# Mutating a minibinder against a bacterial PTS sugar transporter subunit IIA

The starting design was a 64-residue minibinder that laid two helices against the IIA subunit of a bacterial PTS sugar transporter. All structures and binding effects here were computed, and none has been tested experimentally.

Target sequence: MRLSDFISKRLINLNLQAKGKKETLEELTDLLARQRIIPDREKMVNVLLERESLGSTGVGNGIAIPHTKTDLVKKITIVFGKSEKGIDFDSLDKNPVYLVFLIIAPEEAYETYLRVLARISRLLHEEKIRKGLRAAQSPRQVINLIRKEEKEAEE

Starting binder sequence: SRISEHEIDEAFELFDEFFQEVIREFREAEGDGSEEEREEAAEMYFRFFREFLRLVERLLDEEQ

Predicted complex (target, then binder):
Amino acid sequence: MRLSDFISKRLINLNLQAKGKKETLEELTDLLARQRIIPDREKMVNVLLERESLGSTGVGNGIAIPHTKTDLVKKITIVFGKSEKGIDFDSLDKNPVYLVFLIIAPEEAYETYLRVLARISRLLHEEKIRKGLRAAQSPRQVINLIRKEEKEAEE
Amino acid sequence: SRISEHEIDEAFELFDEFFQEVIREFREAEGDGSEEEREEAAEMYFRFFREFLRLVERLLDEEQ
């Protein structure tokens, strides 16, 4: 499995305007709605907020990995967003978040869901990757960075 | 004894909820905590999150 095969250029927002957690999830969900991936924007935001209420997915080092399983999507869906100014995402370290990976999967796709979570968490642990993602100026650059890192990890 | 993929998924969700609760209680017991203490707690959580998922990935590979 290659993580870059699950990430679409049309689901990358390089200039998040949101300043808080709810607004970030709304902004990312709006992208899903515009791409006709979800049928109900409001339901999707509510499901994501319910997951966040169990414990913040802002895991430190400027990253958040909001994730949930829901049948509002038909297949595993990854949305990447970055913020130049920083987001108050109620991160565990209470620092701003600049990089957000939203991971959503239907209930029956739990194996792929867990594998994607594992891969994204390892990817984002690497400081060089976080710096590269923050510097990226196009969706193509984001995908190429991820593809390159996966190729090096396989070797 | 064999663990089903569904049980692995349930275990991950329960672990994630439990560990975040433990971190929250730790921060509350230490008061507001220093910036360094909050960063350390976040690093500990994210390390465990990654290591647990690495184990999950290995178990899923063995079930194939």

The binder's first helix ran from target Y110 and K69, past R51 and G55, to the loop carrying L92. Its second helix ran back from that loop, across target V59, I63, I65 and H67, and along the target helix spanning Y110 to H125. Each round was made from the best design so far, called the template, and compared with it.

## Round 1: R50Y

Binder R50, in the second helix, packed against target S121 and H125 and hydrogen-bonded to H125. The predicted outcome of R50Y for engagement of the target was a loss. Y50 kept the packing and also touched target R122, but the hydrogen bond disappeared. The added contact apparently did not make up for it.

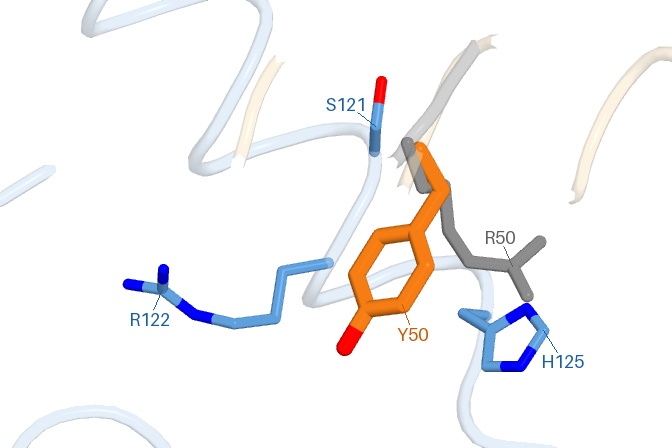
R50Y beside target S121, R122 and H125, with the old side chain gray, the new one orange and target residues blue, as in all close-ups. Throughout, dashed lines are the polar contacts of just the one model drawn; the description keeps to bonds found in a majority of the models.

## Round 2: E5T + L60E

Binder E5 rested on target Y110, near the like-charged E111, while binder L60 packed against target E111 and R115. The variant's predicted affinity sank far below the template's, and it could not be placed reliably on the target. Putting a carboxylate at position 60, beside E111, may have replaced packing with repulsion, though neither mutation was tried alone.

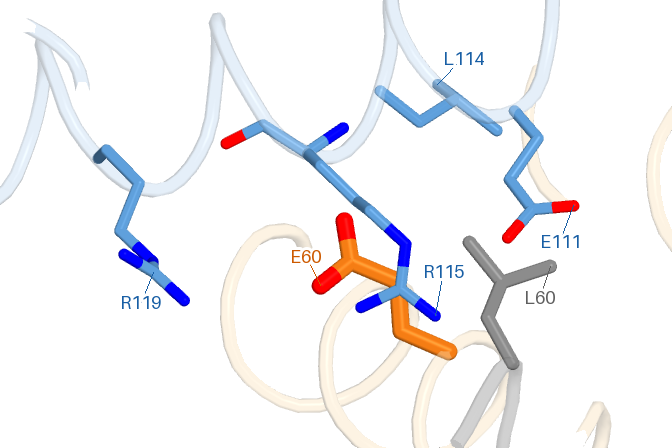
L60E, with the variant laid onto the earlier design's pose, near target E111, L114, R115 and R119.

## Round 3: A41L

Binder A41, in the second helix, had no persistent contact with the target. In the A41L variant, the modelled interaction was strengthened, and this became the template. L41 also stayed off the target, but binder R38 gained a hydrogen bond to the backbone of target D93. Leucine may have steadied this end of the binder through internal packing.

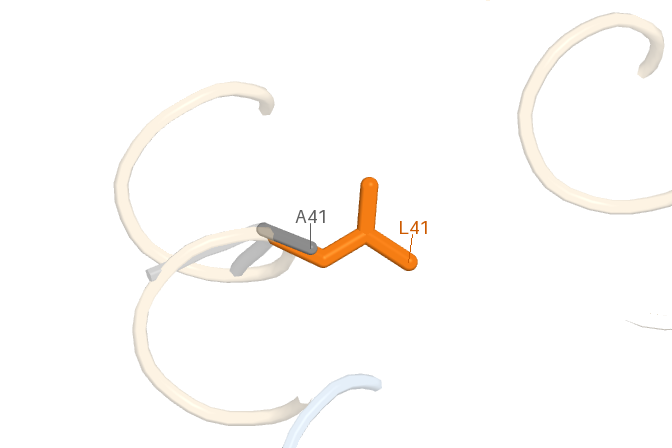
A41L, with no target residue close enough to be drawn.

## Round 4: F12L + E39D

Binder F12 packed against target L114 and L117, and binder E39 lay against target D93 and hydrogen-bonded to N95. The computed outcome for target engagement was essentially no change, so the template stayed.

L12 reached only L114, and D39 lost the bond to N95 and sat near the like-charged D93. Binder Q20 gained packing on target L54, while binder E13 lost its salt bridge to K69, R24 its bond to the L54 backbone, and R27 its packing on L92. The contacts do not explain why these losses cost so little.

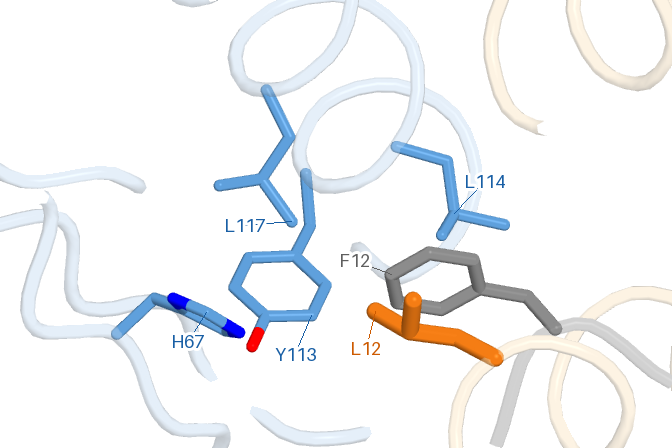
F12L among target H67, Y113, L114 and L117.

## Round 5: A42G + F49Y

Binder A42 sat against target L92 and D93, and binder F49 against target I65, H67 and S121. The variant's expected affinity fell far below the template's, and no dependable binding arrangement emerged. Glycine could have loosened the helix, or the tyrosine hydroxyl could have been buried without a partner. The round did not separate these possibilities.

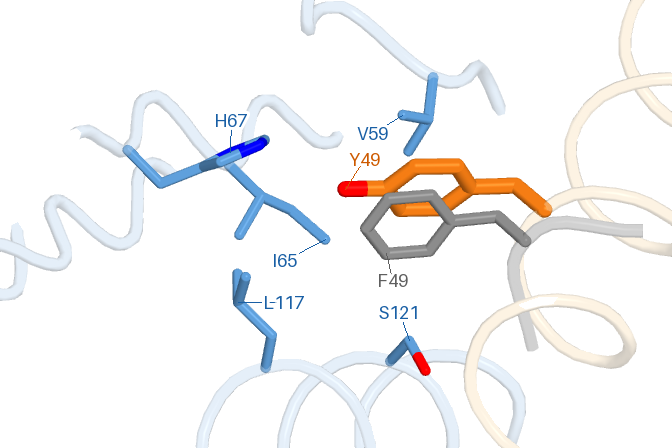
F49Y among target V59, I65, H67, L117 and S121.

## Round 6: F49L + L53W

Binder F49 covered target I65, H67 and S121, and binder L53, one turn along, packed against target L117 and A118. In this variant, the predicted interaction was greatly weakened, leaving its position on the target uncertain. Shrinking one side chain and enlarging its neighbour probably spoiled a close fit, although the share of each was unknown.

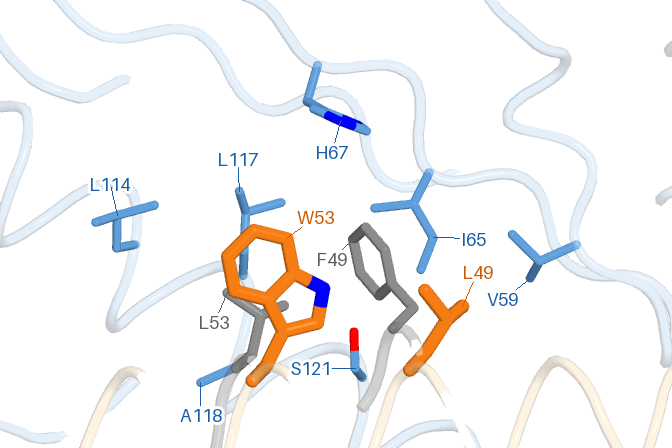
F49L + L53W among target V59, I65, H67, L114, L117, A118 and S121.

## Round 7: A42L

The methyl group of binder A42 faced target L92 and D93. The modelled outcome of A42L was a large loss of engagement, with no well-defined complex. The helix probably passed too close to this target loop to admit leucine.

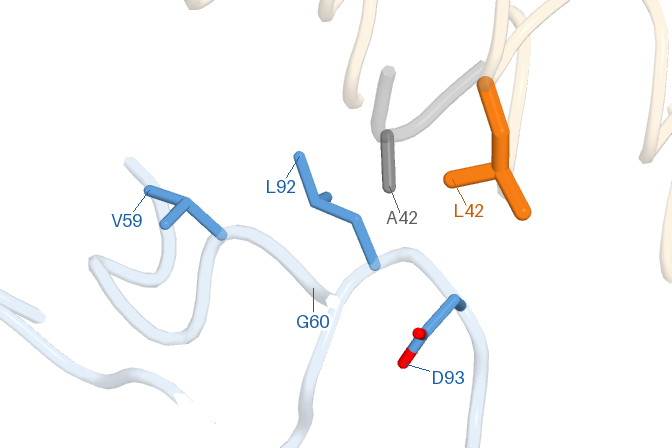
A42L beside target V59, G60, L92 and D93.

## Round 8: L53I

Binder L53 lay on the target helix at L117 and A118. The L53I variant's predicted affinity dropped far below the template's, and its docking was unreliable. Isoleucine matches leucine in size and hydrophobicity but branches nearer the backbone, so shape appeared to matter here.

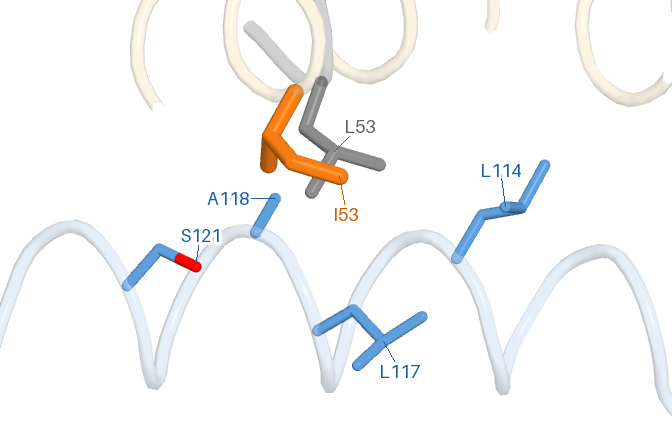
L53I facing target L114, L117, A118 and S121.

## Round 9: L53Q

Binder L53 offered a nonpolar surface to target L117 and A118. In the L53Q variant, the computed interaction was severely weakened, and no convincing placement was found. An amide would be costly to bury against these side chains. Together with L53I, this suggested a need for both leucine's shape and its hydrophobicity.

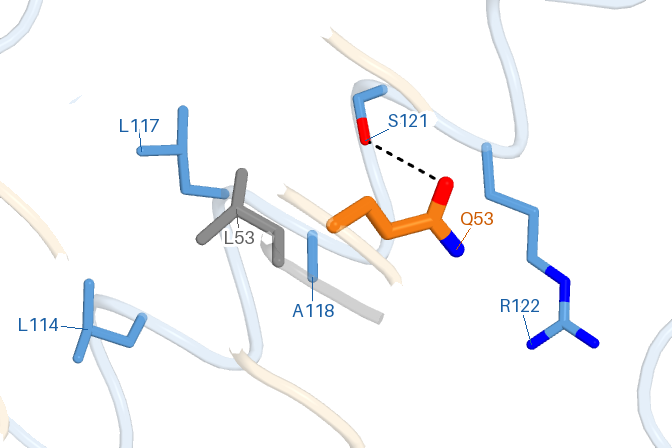
L53Q facing target L114, L117, A118, S121 and R122.

## Round 10: R27T

Binder R27, late in the first helix, packed against target L92 and hydrogen-bonded to its backbone, despite the positive K94 nearby. The predicted outcome of R27T for engagement was a loss. T27 made no lasting contact with the target. Arginine's reach to the loop was apparently worth more than relief from charge repulsion.

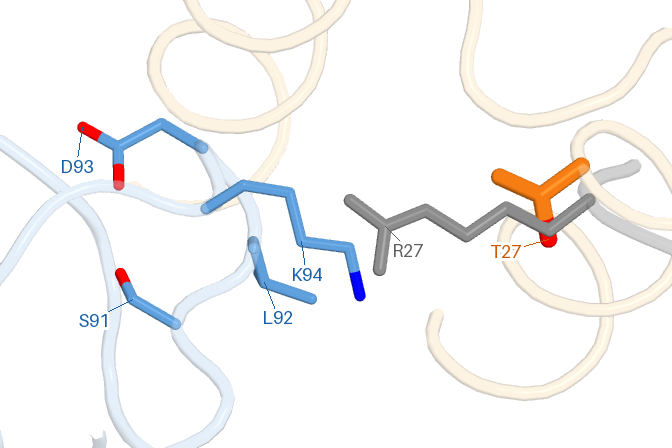
R27T near target S91, L92, D93 and K94.

## Round 11: E10A

Binder E10, in the first helix, did not consistently touch the target. The E10A variant's expected affinity stayed about level with that of the template, which was retained. A10 was likewise out of contact, consistent with a tolerant position. Binder E39 stopped packing on target D93, at no evident cost.

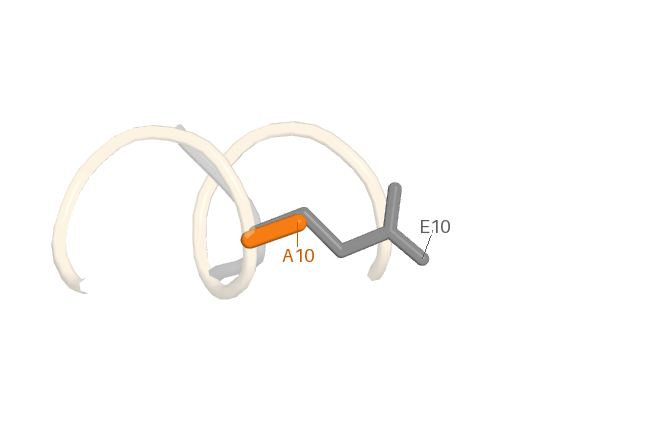
E10A, with no target residue within drawing distance.

## Round 12: F49H

The ring of binder F49 rested on target I65, H67 and S121. In the F49H variant, the modelled interaction was greatly weakened, and the binder had no trustworthy placement. Histidine is aromatic but smaller and more polar, and it probably covered I65 poorly.

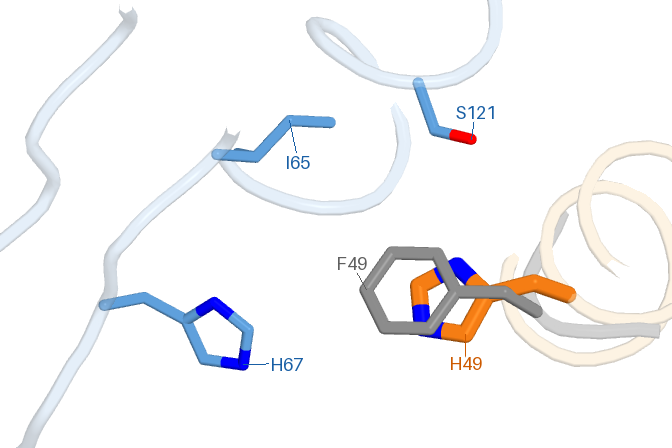
F49H beside target I65, H67 and S121.

## Round 13: E57K

Binder E57 packed against target A118 and formed salt bridges with R119 and R122. The computed outcome of E57K was a large loss of engagement, and the bound arrangement became uncertain. Lysine would remove the salt bridges and bring a positive charge up to the arginines, which likely explained the result.

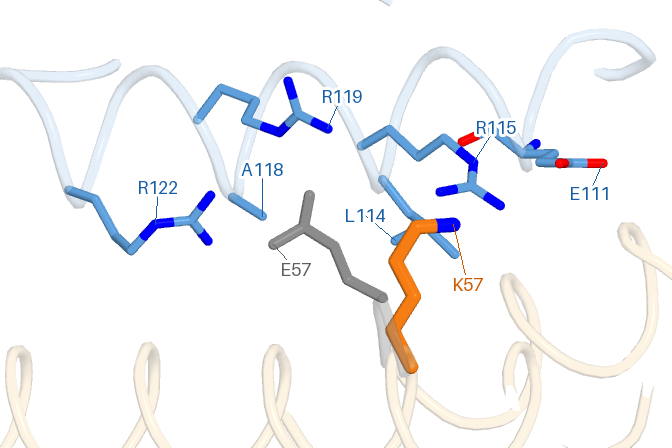
E57K, with the variant laid onto the earlier design's pose, near target E111, L114, R115, A118, R119 and R122.

## Round 14: F49P

Binder F49 met target I65, H67 and S121 from the middle of the second helix. The F49P variant's predicted affinity sank far below the template's, with no credible docking. Proline removes the ring and disrupts helical hydrogen bonding. Every variant lacking F49 had fared very poorly, suggesting that this patch suited phenylalanine's large nonpolar ring.

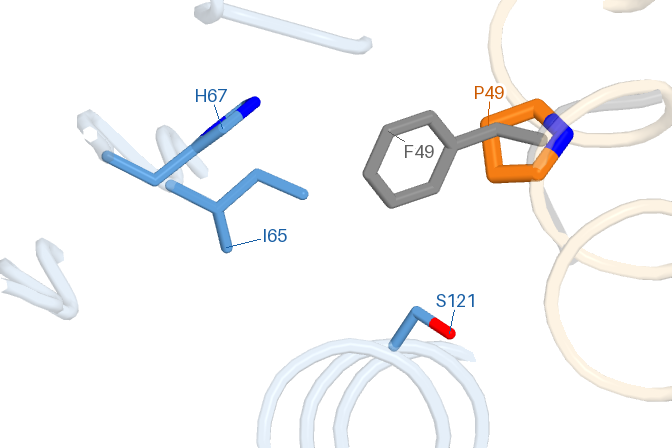
F49P, with the variant laid onto the earlier design's pose, beside target I65, H67 and S121.

## Round 15: D9S

Binder D9, in the first helix, formed a salt bridge with target K69 and packed against Y110. In the D9S variant, the predicted interaction was strengthened, and the template now carried A41L + D9S.

S9 hydrogen-bonded to K69 and still touched Y110. Binder E5 gained packing on target E111, while binder E13 lost its salt bridge to K69 and E39 its packing on D93. A small neutral side chain may have let the helix settle against the target while paying less to shed water.

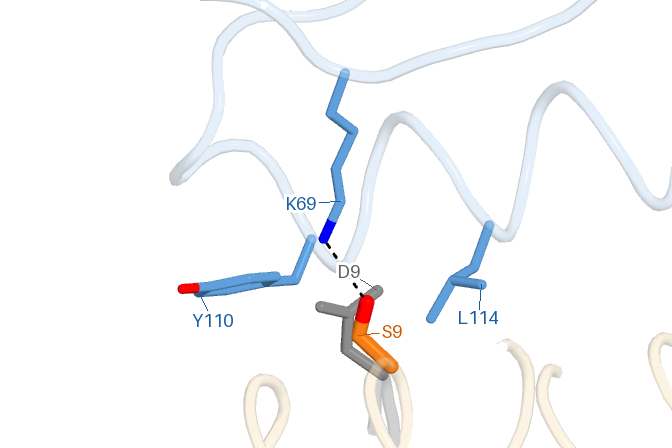
D9S beside target K69, Y110 and L114.

## Round 16: R38K + R50V

Binder R38 packed against target D93 and K94 and bonded to the D93 backbone. Binder R50 lay on target S121 and H125 and bonded to H125. The modelled outcome of the pair for engagement was a loss.

K38 and V50 kept the packing, and V50 added target R122, but both hydrogen bonds vanished. Binder E43 bonded to H125 instead, E39 regained D93, and F46 replaced F49 against target I65. The missing bond at position 50 echoed R50Y, though R38K may also have contributed.

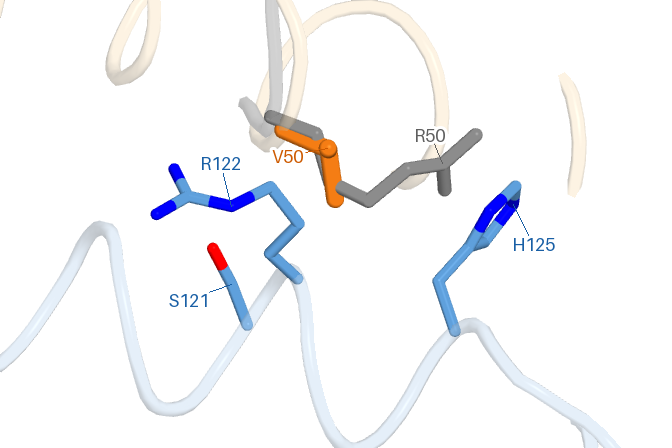
R50V beside target S121, R122 and H125.

## Round 17: E43D

Binder E43, in the second helix, had no stable target contact in the template. The E43D variant's computed affinity stayed roughly level, and the mutation was not kept. D43 made no stable contact either, so shortening the side chain probably disturbed little.

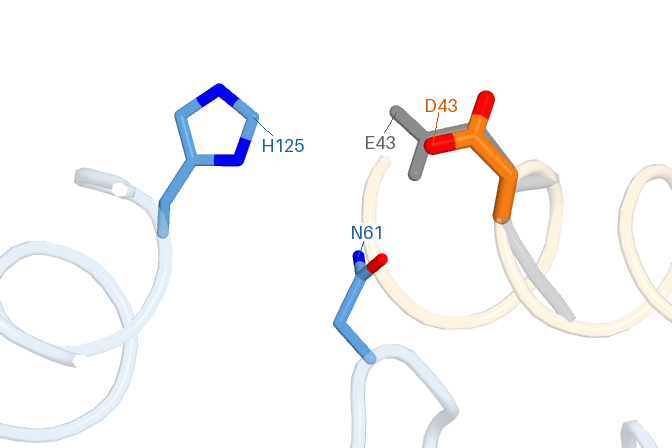
E43D near target N61 and H125.

## Round 18: I8L + F26Y

Both binder residues lay in the first helix, where I8 only grazed target L114 and F26 had no regular target contact. In this variant, the predicted interaction was strengthened, and both mutations joined the template.

L8 still only brushed L114, and Y26 stayed off the target. Elsewhere, binder E5 gained a hydrogen bond to the backbone of target E111, E13 recovered its salt bridge with K69, and E39 packed on D93 again. The benefit was probably indirect, perhaps from a better-seated helix, and could not be assigned to either mutation.

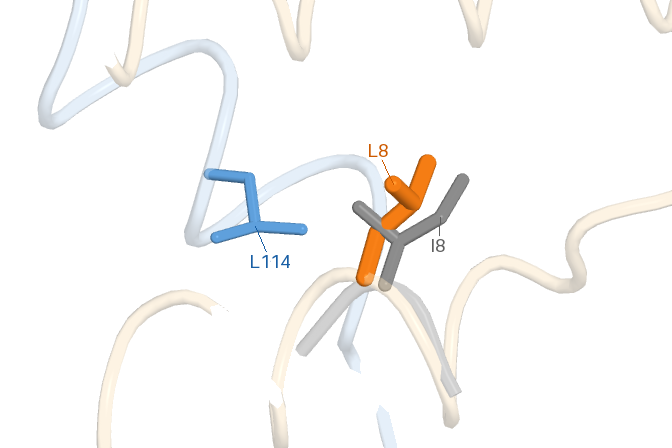
I8L near target L114.

## Round 19: I23K

Binder I23, in the first helix, packed against target L92. The predicted outcome of I23K was a large loss of engagement. K23 still touched L92, and binder F46 gained target I65, but binder E5 and R38 lost their bonds to the backbones of target E111 and D93. Binder E39 also no longer sat close to D93's like charge. A charge in this nonpolar contact may have shifted the whole binder.

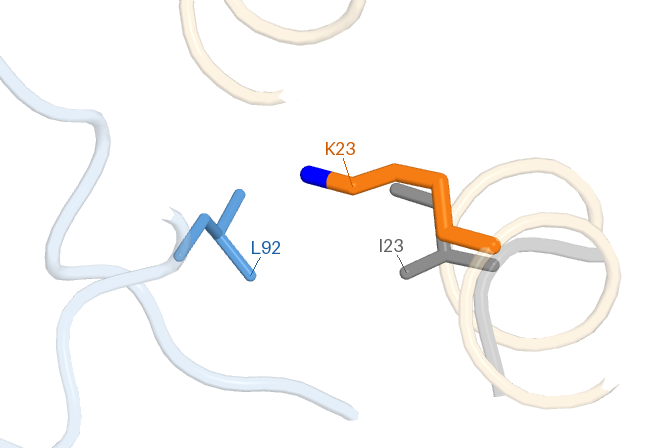
I23K beside target L92.

## The final design

The best design came from round 18 and carried I8L + D9S + F26Y + A41L. It was predicted to bind far better than the start, with a confidently modelled interface.

Final binder sequence: SRISEHELSEAFELFDEFFQEVIREYREAEGDGSEEEREELAEMYFRFFREFLRLVERLLDEEQ

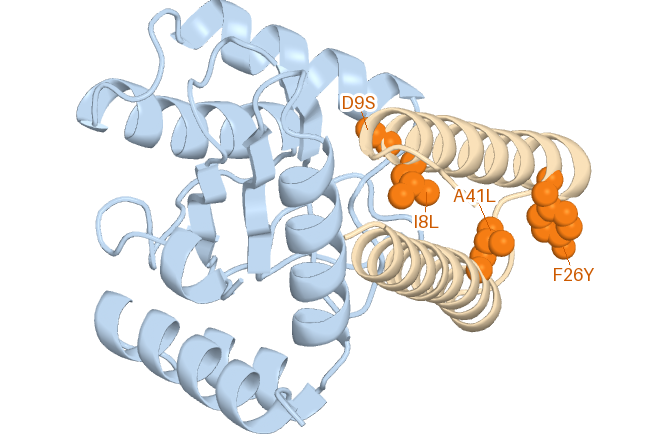
The final complex, with the target pale blue, the binder pale orange and side chains that differ from the start as orange spheres.

## What this target wants from a binder

The predictions favored a closely fitted nonpolar core: binder F49 on target I65, H67 and S121, and binder L53 on target L117 and A118. At target L92, they favored a small residue at binder position 42 and a hydrophobic one at 23. Binder Y45 and F46 also packed in this region but were never varied.

Around the core, the models favored an acid at binder position 57 for target R119 and R122, and arginines at 27 and 50 to bond with the L92 backbone and H125. Serine was preferred to aspartate at 9, beside target K69. Support for R38 and L60 came only from paired mutations.

Predicted gains also came from positions with little or no target contact, namely L41 and the L8 + Y26 pair, while positions 10 and 43 tolerated the changes tried. The predictions argued against reshaping 49 or 53 or making them polar, adding bulk at 42, and placing a positive charge at 23 or 57.